Fitting a minibinder to the strands of a glyoxalase-family enzyme

A site made mostly of beta strands poses a mixed chemical problem. Here, valine, isoleucine and tyrosine side chains lay among polar groups, and a binder had to cover the former without leaving the latter cut off from hydrogen-bond partners. The target was a bacterial enzyme of the catechol 2,3-dioxygenase-like lactoylglutathione lyase family, and the binder was a 91-residue miniprotein. All structures and outcomes came from computation, not from laboratory measurement.

Target sequence: MEISGIAHIQITVNDLQQAMPFYESVLGFMGMQPVVKAPNGLYMIGGKTAVALTRSSSAHRETPFDQRRIGLHHLCFRAKAAEDIDALYEFLVEKGVTIVHPPEEGDWAPGYYSLLFEDPEGIRLEVNFVPGKGHFANLEQLPLKTLPGYEHYPE

Starting binder: SFSFDDLTPEQQAVLRNLAERYGDALRIDVGDVERLTLREAINLAMAFLSDDGDDVSGVEEFFRDPEFTEADGIQTLENMLNVIARRIGLN

Predicted starting complex, target first:
């Protein structure tokens, strides 16, 4: 058995009226399109997945998001090119979105490039790009000294 | 209430195309496209989006919510038809 990926992510938010314009705008910039846009939520499709928003129950309406609490730590989307991450950053800055860190190379894989930001309630969102096949591309053909793995990858 | 005549010409063309593609599977007569219920029209659009690789199954929960009105359903149909129009090259 093999899955094709995550079919959809449904995010519970406390203030749906605040969150819906944010997600519609940001996910729309990333090429997703709304199919449900209603008082009870948002459902956007794109990239063979979906992102949905629904309102928290009244019993939980006062509980803030915290990425170190059991549940969601962050959500990461994969861009097709590093330039897409730079363009998204400019858009987010123009919209006044809270940036956790600007586009930067990371230590997770050779050429890993990512941007991290927050929704209005502090839910952590990442968009990354990883060139080639990532860490494990052609492992049988790579000398060990060429696997430090990060921005210091020898030529 | 929902009326086919209130859709744009592009949306109407998409819905006719969907009725041709999926009408038999959903037991919808192509000749009755102008008389479709809102739910039948949404089902045609969902059939295309699902066949094209999207997951639209999660929308059903929103439809069942008492807060979701017929006007919201009409907007959902229009949103789906607009997405489909872009994918099949009608806009």
């Amino acid at each position: 058995m093999e899955i094709s990926g995550i079919a959809h992510i449904q995010i519970t938010v406390n203030d749906l009226q605040q969150a819906m314009p944010f997600y519609e705008s940001v996910l729309g910039f990333m090429g997703m399109q709304p199919v449900v846009k209603a008082p009870n939520g948002l459902y956007m499709i794109g990239g063979k997945t979906a992102v949905a928003l629904t309102r928290s129950s009244s019993a939980h309406r006062e509980t803030p998001f915290d990425q170190r609490r059991i549940g969601l730590h962050h959500l990461c989307f994969r861009a097709k090119a590093a330039e897409d991450i730079d363009a998204l950053y400019e858009f987010l800055v123009e919209k006044g979105v809270t940036i956790v860190h600007p586009p930067e190379e990371g230590d997770w894989a050779p050429g890993y490039y990512s941007l991290l930001f927050e929704d209005p309630e502090g839910i952590r969102l990442e968009v990354n790009f990883v060139p080639g096949k990532g860490h494990f591309a052609n492992l049988e053909q790579l000398p060990l000294k060429t696997l430090p793995g990060y921005e210091h990858y020898p030529e | 209430s929902f009326s086919f005549d209130d859709l744009t010409p592009e949306q109407q063309a998409v819905l006719r195309n969907l009725a041709e593609r999926y009408g038999d599977a959903l037991r919808i007569d192509v000749g009755d496209v102008e008389r479709l219920t809102l739910r039948e029209a949404i089902n045609l659009a969902m059939a295309f989006l699902s066949d094209d690789g999207d997951d639209v199954s999660g929308v059903e929960e929103f439809f069942r919510d008492p807060e979701f009105t017929e006007a919201d359903g009409i907007q959902t149909l229009e949103n789906m038809l607009n997405v489909i129009a872009r994918r099949i090259g009608l806009n």

In the starting model, Phe62 on the binder's third helix nestled among target Val36, Asn40, Gly41, Tyr43, Ala52 and Leu53, with a backbone hydrogen bond to Asn40. The fourth helix lay along target Gln33, Val35 and Ala38, while loop residues reached the surrounding surface. In each round, a script applied edits to the template, meaning the best design so far.

Round 1 tried E67H/N79Y/R87I. Glu67, in a binder loop, had rested against target Asn40 and formed a salt bridge with target Arg55. On helix 4, Asn79 had touched target Val35, and Arg87 had grazed target Ile45. The variant scored far below the template. It had no reliable binding geometry, so the loss could not be traced to a particular contact.

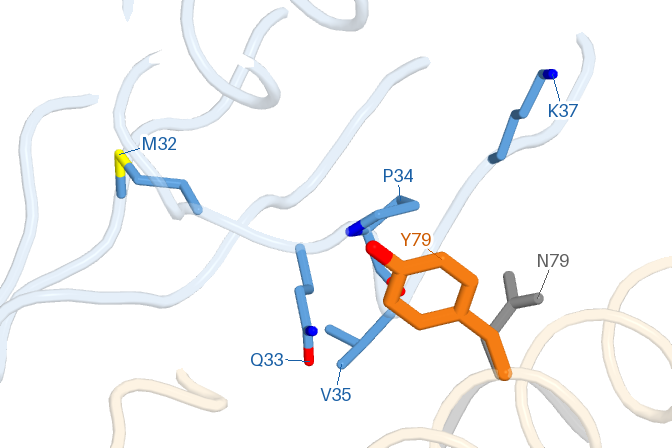
N79Y laid onto the earlier design's pose, with the old side chain in gray, the new one in orange and target residues, including Gln33, Pro34 and Val35, in blue. Throughout, dashed lines are the polar contacts of just the one model drawn; some don't hold up in repeat predictions, and the text doesn't count them.

Round 2, E67L/F68T/R86L, replaced the same glutamate, its loop neighbor Phe68, which lay against target Ala38 and Asn40, and Arg86 on helix 4, which hydrogen-bonded to target Gln33. Predicted affinity decreased. The binder's placement was uncertain, but leucines cannot make either polar interaction, and threonine offers less packing surface than phenylalanine.

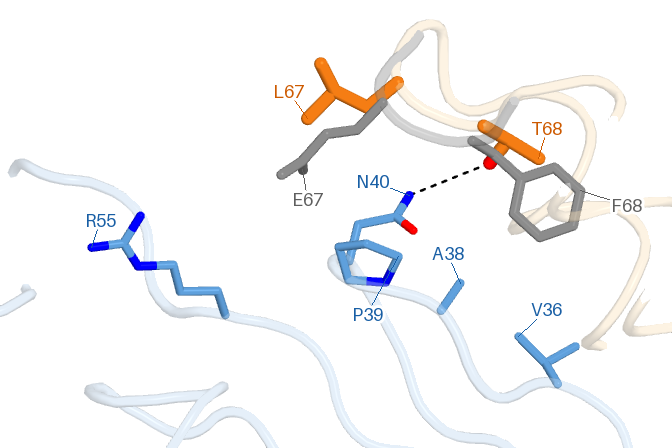
F68T and E67L beside target Ala38, Asn40 and Arg55.

Round 3 changed helix 3 with G58S/E61M/F62I. Gly58 had brushed target Tyr43, Glu61 had hydrogen-bonded to target Gln10, and Phe62 had filled its niche. The design scored below the template. No trustworthy complex emerged, though losing a carboxylate and trading a flat ring for a branched side chain were both plausible costs.

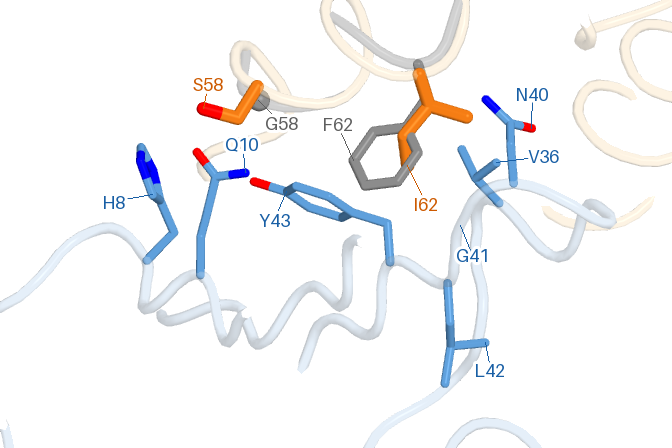
F62I and G58S with target His8, Val36, Asn40 and Tyr43.

In round 4, D72N/T76E altered helix 4, where Asp72 had leaned on target Ala38 and Thr76 had lightly touched target Val35 and Val36. Predicted affinity decreased sharply, and the binder could not be placed with confidence. A long, charged side chain at 76 may have suited the approach to this strand poorly, although the edit at 72 could have contributed.

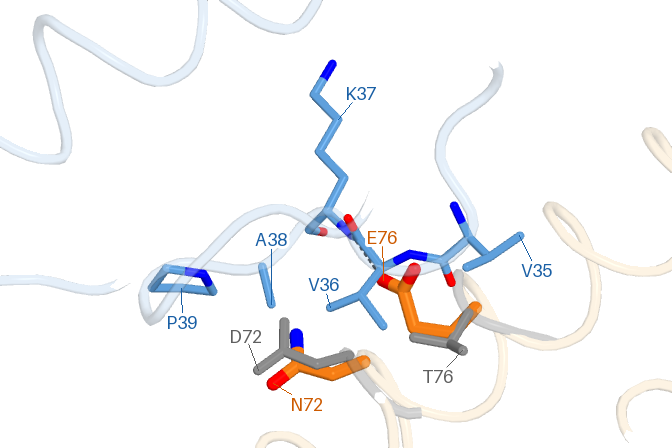
T76E and D72N along target Val35 through Pro39.

Round 5 tested G53Q/G58W. Gly53, in a loop, had only skimmed target Lys48, as Gly58 had target Tyr43. The pair was predicted to diminish binding greatly. Without a dependable structure, the reasons were guesses: tryptophan might have crowded the target, or the loop might have needed glycine's conformational freedom.

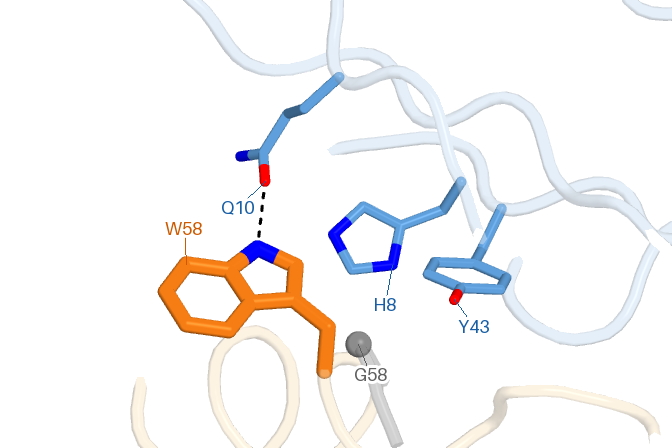
G58W near target His8, Gln10 and Tyr43.

Round 6, F62L/E67D, shrank both the ring in the niche and the glutamate paired with target Arg55. Predicted affinity was essentially unchanged. Leu62 kept the packing against target Val36 and Asn40 and the backbone hydrogen bond, whereas Asp67 made no lasting contact and binder Phe68 slipped off Asn40. Apparently neither the aromatic ring nor the salt bridge was indispensable, at least when 62 stayed hydrophobic and 67 acidic.

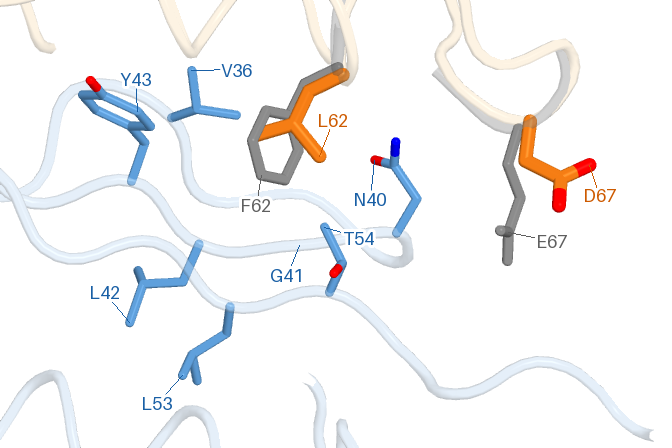
F62L and E67D with target Val36, Asn40 and Tyr43.

Round 7 applied F62M/F63Y/N79H/R86Q, still to the starting design. Beside the niche-filling Phe62, Phe63 had grazed target Val36, while Asn79 and Arg86 had met target Val35 and Gln33, respectively. This version scored below the template. His79 and Gln86 preserved those contacts, and Met62 lay against target Val36, Gly41, Leu42 and Tyr43, but Tyr63 found no steady partner. Binder Glu61 lost its bond to target Gln10 and Phe68 left target Asn40, suggesting a disturbance around helix 3.

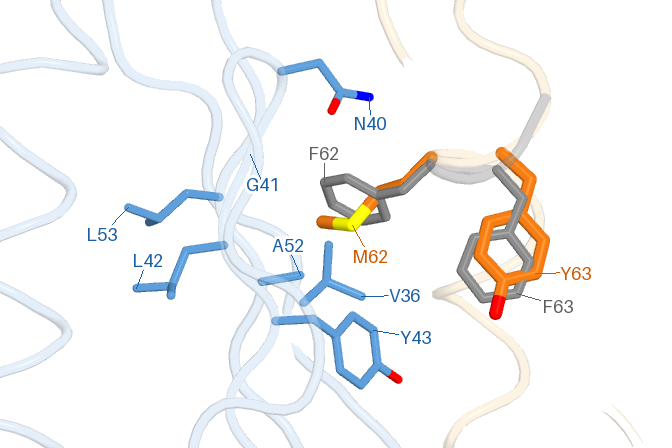
F62M and F63Y near target Val36, Gly41, Leu42 and Tyr43.

Round 8 introduced L49Y/D54Y/G58L/D72V. Leu49 on helix 2 and Asp54 in a loop had both covered target Ile45, with Gly58 near target Tyr43 and Asp72 on target Ala38. The edits were predicted to diminish binding. Each new side chain nevertheless reached more of the target: Tyr49 added Val35, Tyr54 added Gly46 and Lys48, Leu58 pressed on His8 and Tyr43, and Val72 added Pro39. Meanwhile, binder Glu61, Phe62 and Glu67 parted from target Gln10, Ala52 and Arg55, respectively. The added bulk probably displaced more useful interactions than it supplied.

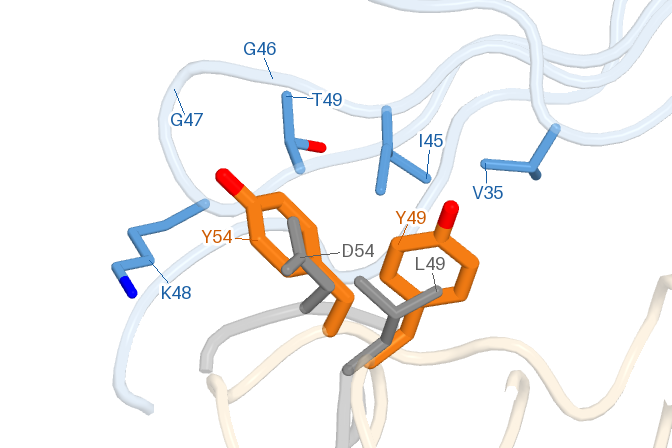
D54Y and L49Y with target Val35, Ile45, Gly46 and Lys48.

Round 9, F62R/E67M, returned to the niche residue and the partner of target Arg55. It scored far below the template and gave no credible bound arrangement. Since leucine and aspartate had been tolerated at these positions, likely culprits were a positive charge in a largely nonpolar niche, the loss of the nearby negative charge, or both.

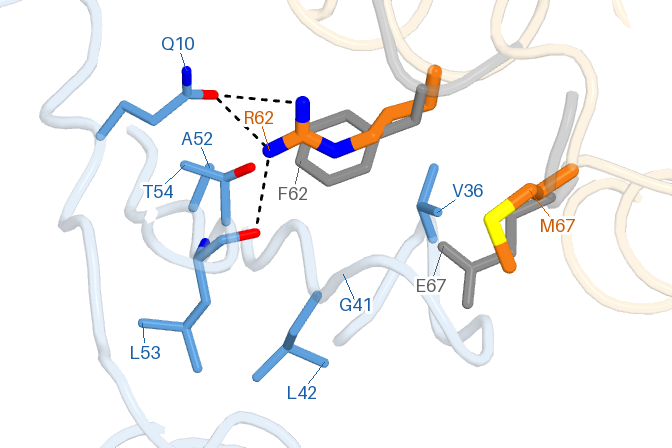
F62R and E67M near target Val36, Gly41, Ala52 and Leu53.

Round 10 combined D55N/F62L/E67V/R87Q. Loop residue Asp55 had touched target Ala7, hydrogen-bonded to target His8 and made a backbone hydrogen bond with target Tyr43. Phe62 had occupied the niche, Glu67 had paired with target Arg55, and Arg87 had skirted target Ile45. Predicted affinity decreased, leaving the geometry unresolved. Leu62 had been acceptable in round 6, so suspicion fell more on the charges removed.

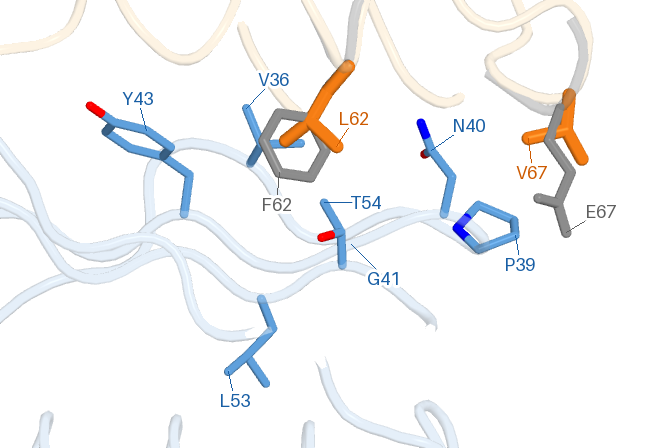
F62L and E67V beside target Val36, Asn40 and Tyr43.

In round 11, D54S/F63W/F68H/D72Y replaced Asp54 on target Ile45, Phe63 at the fringe of target Val36, and Phe68 and Asp72 around target Ala38. The variant scored below the template. Its modelled position was too uncertain for contacts to explain why.

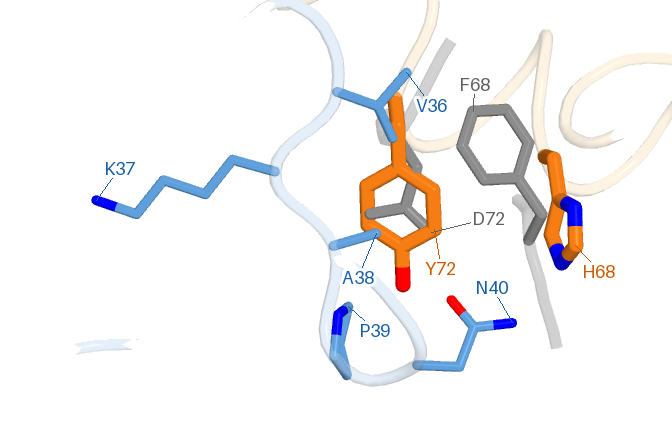
D72Y and F68H near target Ala38, Pro39 and Asn40.

Round 12 made T76S/I88F on helix 4. Thr76 had made glancing contact with target Val35 and Val36, and Ile88 had made no consistent contact. The pair was predicted to boost binding, and this design became the template. Ser76 still only brushed the valines, Phe88 did not engage the target, and binder Phe68 lost touch with target Asn40. The contacts did not explain the gain, and neither edit could be credited alone.

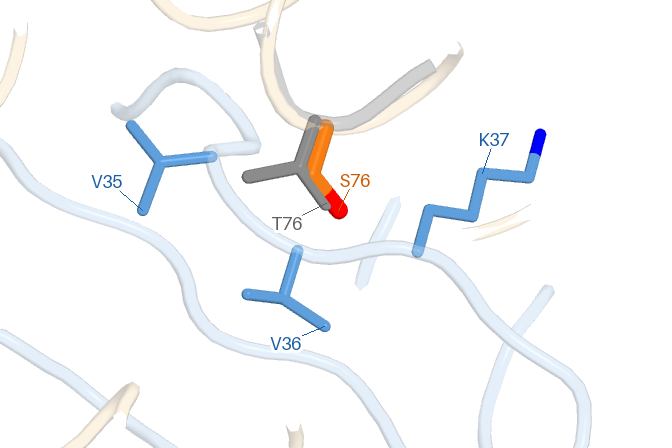
T76S next to target Val35, Val36 and Lys37.

Round 13 tried F68L/R86H. In the new template, Phe68 rested on target Ala38, and Arg86 only just reached target Gln33. Predicted affinity decreased. Leu68 sat against target Asn40 instead, and His86 had no stable partner. Binder Asp65 gained a hydrogen bond to that asparagine, which perhaps could not make up for the lost packing of the ring.

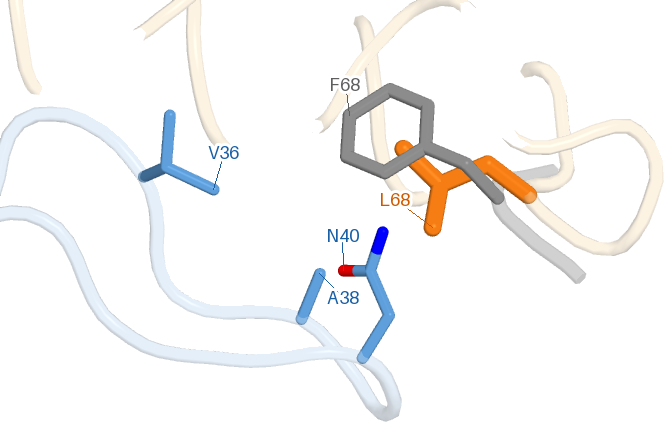
F68L with target Val36, Ala38 and Asn40.

Round 14 brought D55E/S57R/F62L/V83I. Asp55 had held target Ala7, His8 and Tyr43, and Ser57 on helix 3 had grazed the latter two. Phe62 had sat in its niche, and Val83 on helix 4 against target Gln33. The design scored below the template. Glu55 kept the hydrogen bonds and added packing with target His8 and Ala50, and Ile83 stayed on Gln33, but Arg57 made no steady contact and Leu62 covered less than the ring had. Binder Val56 replaced Leu49 against target Ile45, and Phe68 regained target Asn40. These mixed changes pointed to no single cause.

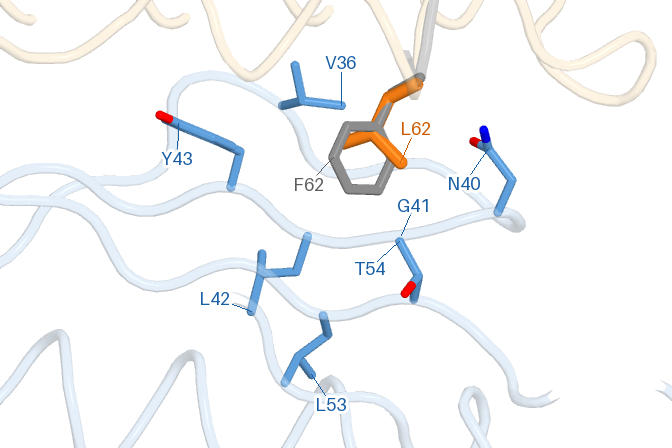
F62L among target Val36, Asn40, Gly41 and Tyr43.

Round 15, S76T/E78R/N79L, was confined to helix 4. Ser76 had skimmed target Val35 and Val36, Glu78 had lacked a regular partner, and Asn79 had lain on target Val35. Predicted affinity increased, and all three edits were carried forward. Leu79 covered target Pro34 as well as Val35, while Thr76 remained marginal, Arg78 stayed unengaged, and binder Phe62 lost its packing with target Tyr43. Matching leucine to a nonpolar patch was the most visible explanation, though that edit was not tested alone.

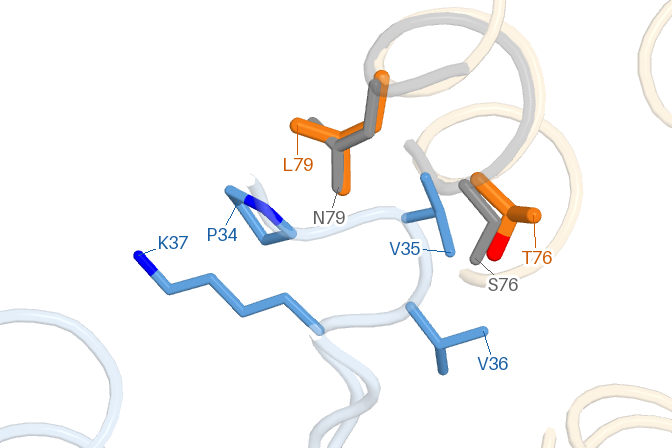
N79L and S76T along target Pro34, Val35 and Val36.

Round 16 tested R64E/T69S/T76S/R86E. Arg64 on helix 3 and Thr69 in the following loop had made no lasting target contact, while Thr76 had brushed target Val35 and Val36, and Arg86 target Gln33. The variant scored above the template and replaced it. Ser76 now hydrogen-bonded to the backbone of target Val35, Glu86 bonded to target Gln33, and Phe62 recovered target Tyr43. Glu64 and Ser69 remained out of steady contact. The new hydrogen bonds plausibly helped, but serine had not made that bond in round 12, so its role seemed to depend on the surrounding residues.

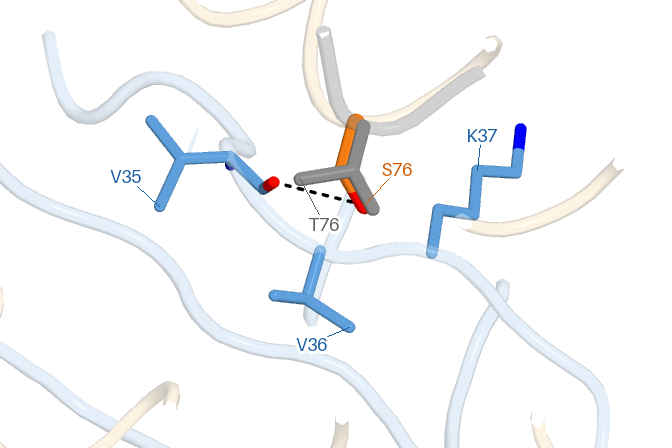
T76S alongside target Val35, Val36 and Lys37.

Round 17 made F68D/S76D, replacing the ring that now lay on target Ala38 and Asn40 and the serine bonded to target Val35. The edits were predicted to diminish binding severely, and the template stood. Asp68 scarcely reached target Asn40. Asp76 touched target Val36 and, like binder Gln75, hydrogen-bonded to the backbone of target Lys37, while Glu67 lost its salt bridge to target Arg55. The new bonds probably could not repay the lost packing and the cost of stripping water from a carboxylate.

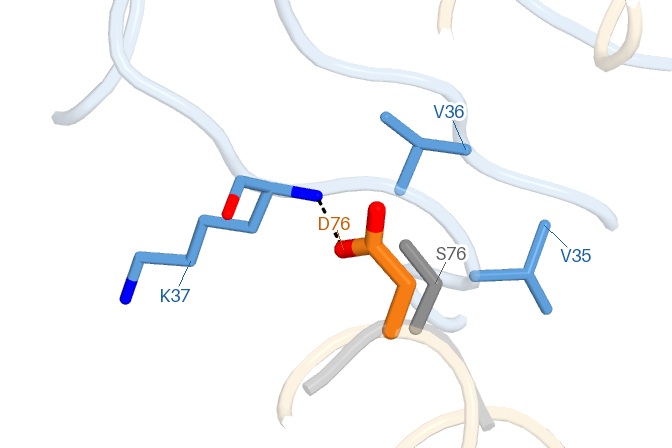
S76D beside target Val35, Val36 and Lys37.

The best design overall came from round 16. It differed from the start by R64E/T69S/T76S/E78R/N79L/R86E/I88F, scored far above it, and had a confidently predicted interface.

Final binder: SFSFDDLTPEQQAVLRNLAERYGDALRIDVGDVERLTLREAINLAMAFLSDDGDDVSGVEEFFEDPEFSEADGIQSLRLMLNVIAERFGLN

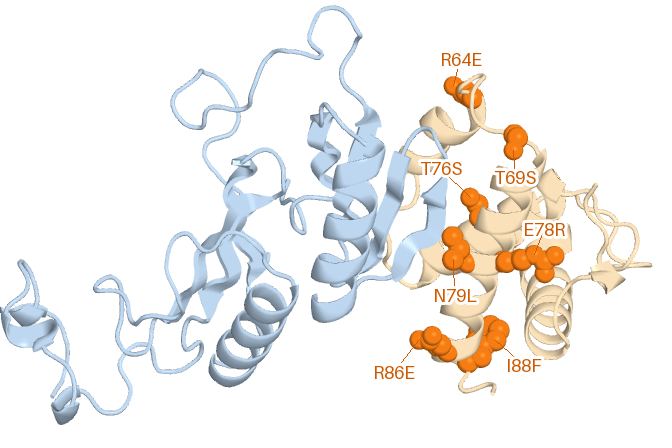
The whole final complex, with the target in pale blue, the binder in pale orange and side chains that differ from the start as orange spheres.

Taken together, the predictions favored a hydrophobic center with well-placed polar groups around it. Binder Val59 and Phe62 covered target Val36 and Tyr43, with leucine at 62 tolerated in one combination. Phe68 covered target Ala38 and Asn40, and Leu49 and Asp54 lay on target Ile45. Acidic residues at binder positions 55, 61 and 67 met target His8, Gln10 and Arg55, although the salt bridge itself appeared dispensable. Along helix 4, the favored arrangement was a small hydroxyl at 76 for the target backbone, nonpolar Leu79 and Met80 over target Val35, and Val83 with a hydrogen-bonding glutamate at 86 for target Gln33.

The predictions disfavored designs with a positive charge at 62, a carboxylate at 76, a replacement for Phe68, or anything larger than glycine at 58. Because the edits came in groups, each of those preferences remained an inference. Every gain in predicted affinity involved helix 4 and left the residues at 55, 61, 62, 67 and 68 unedited, whereas simply adding bulk to reach more of the target was not rewarded.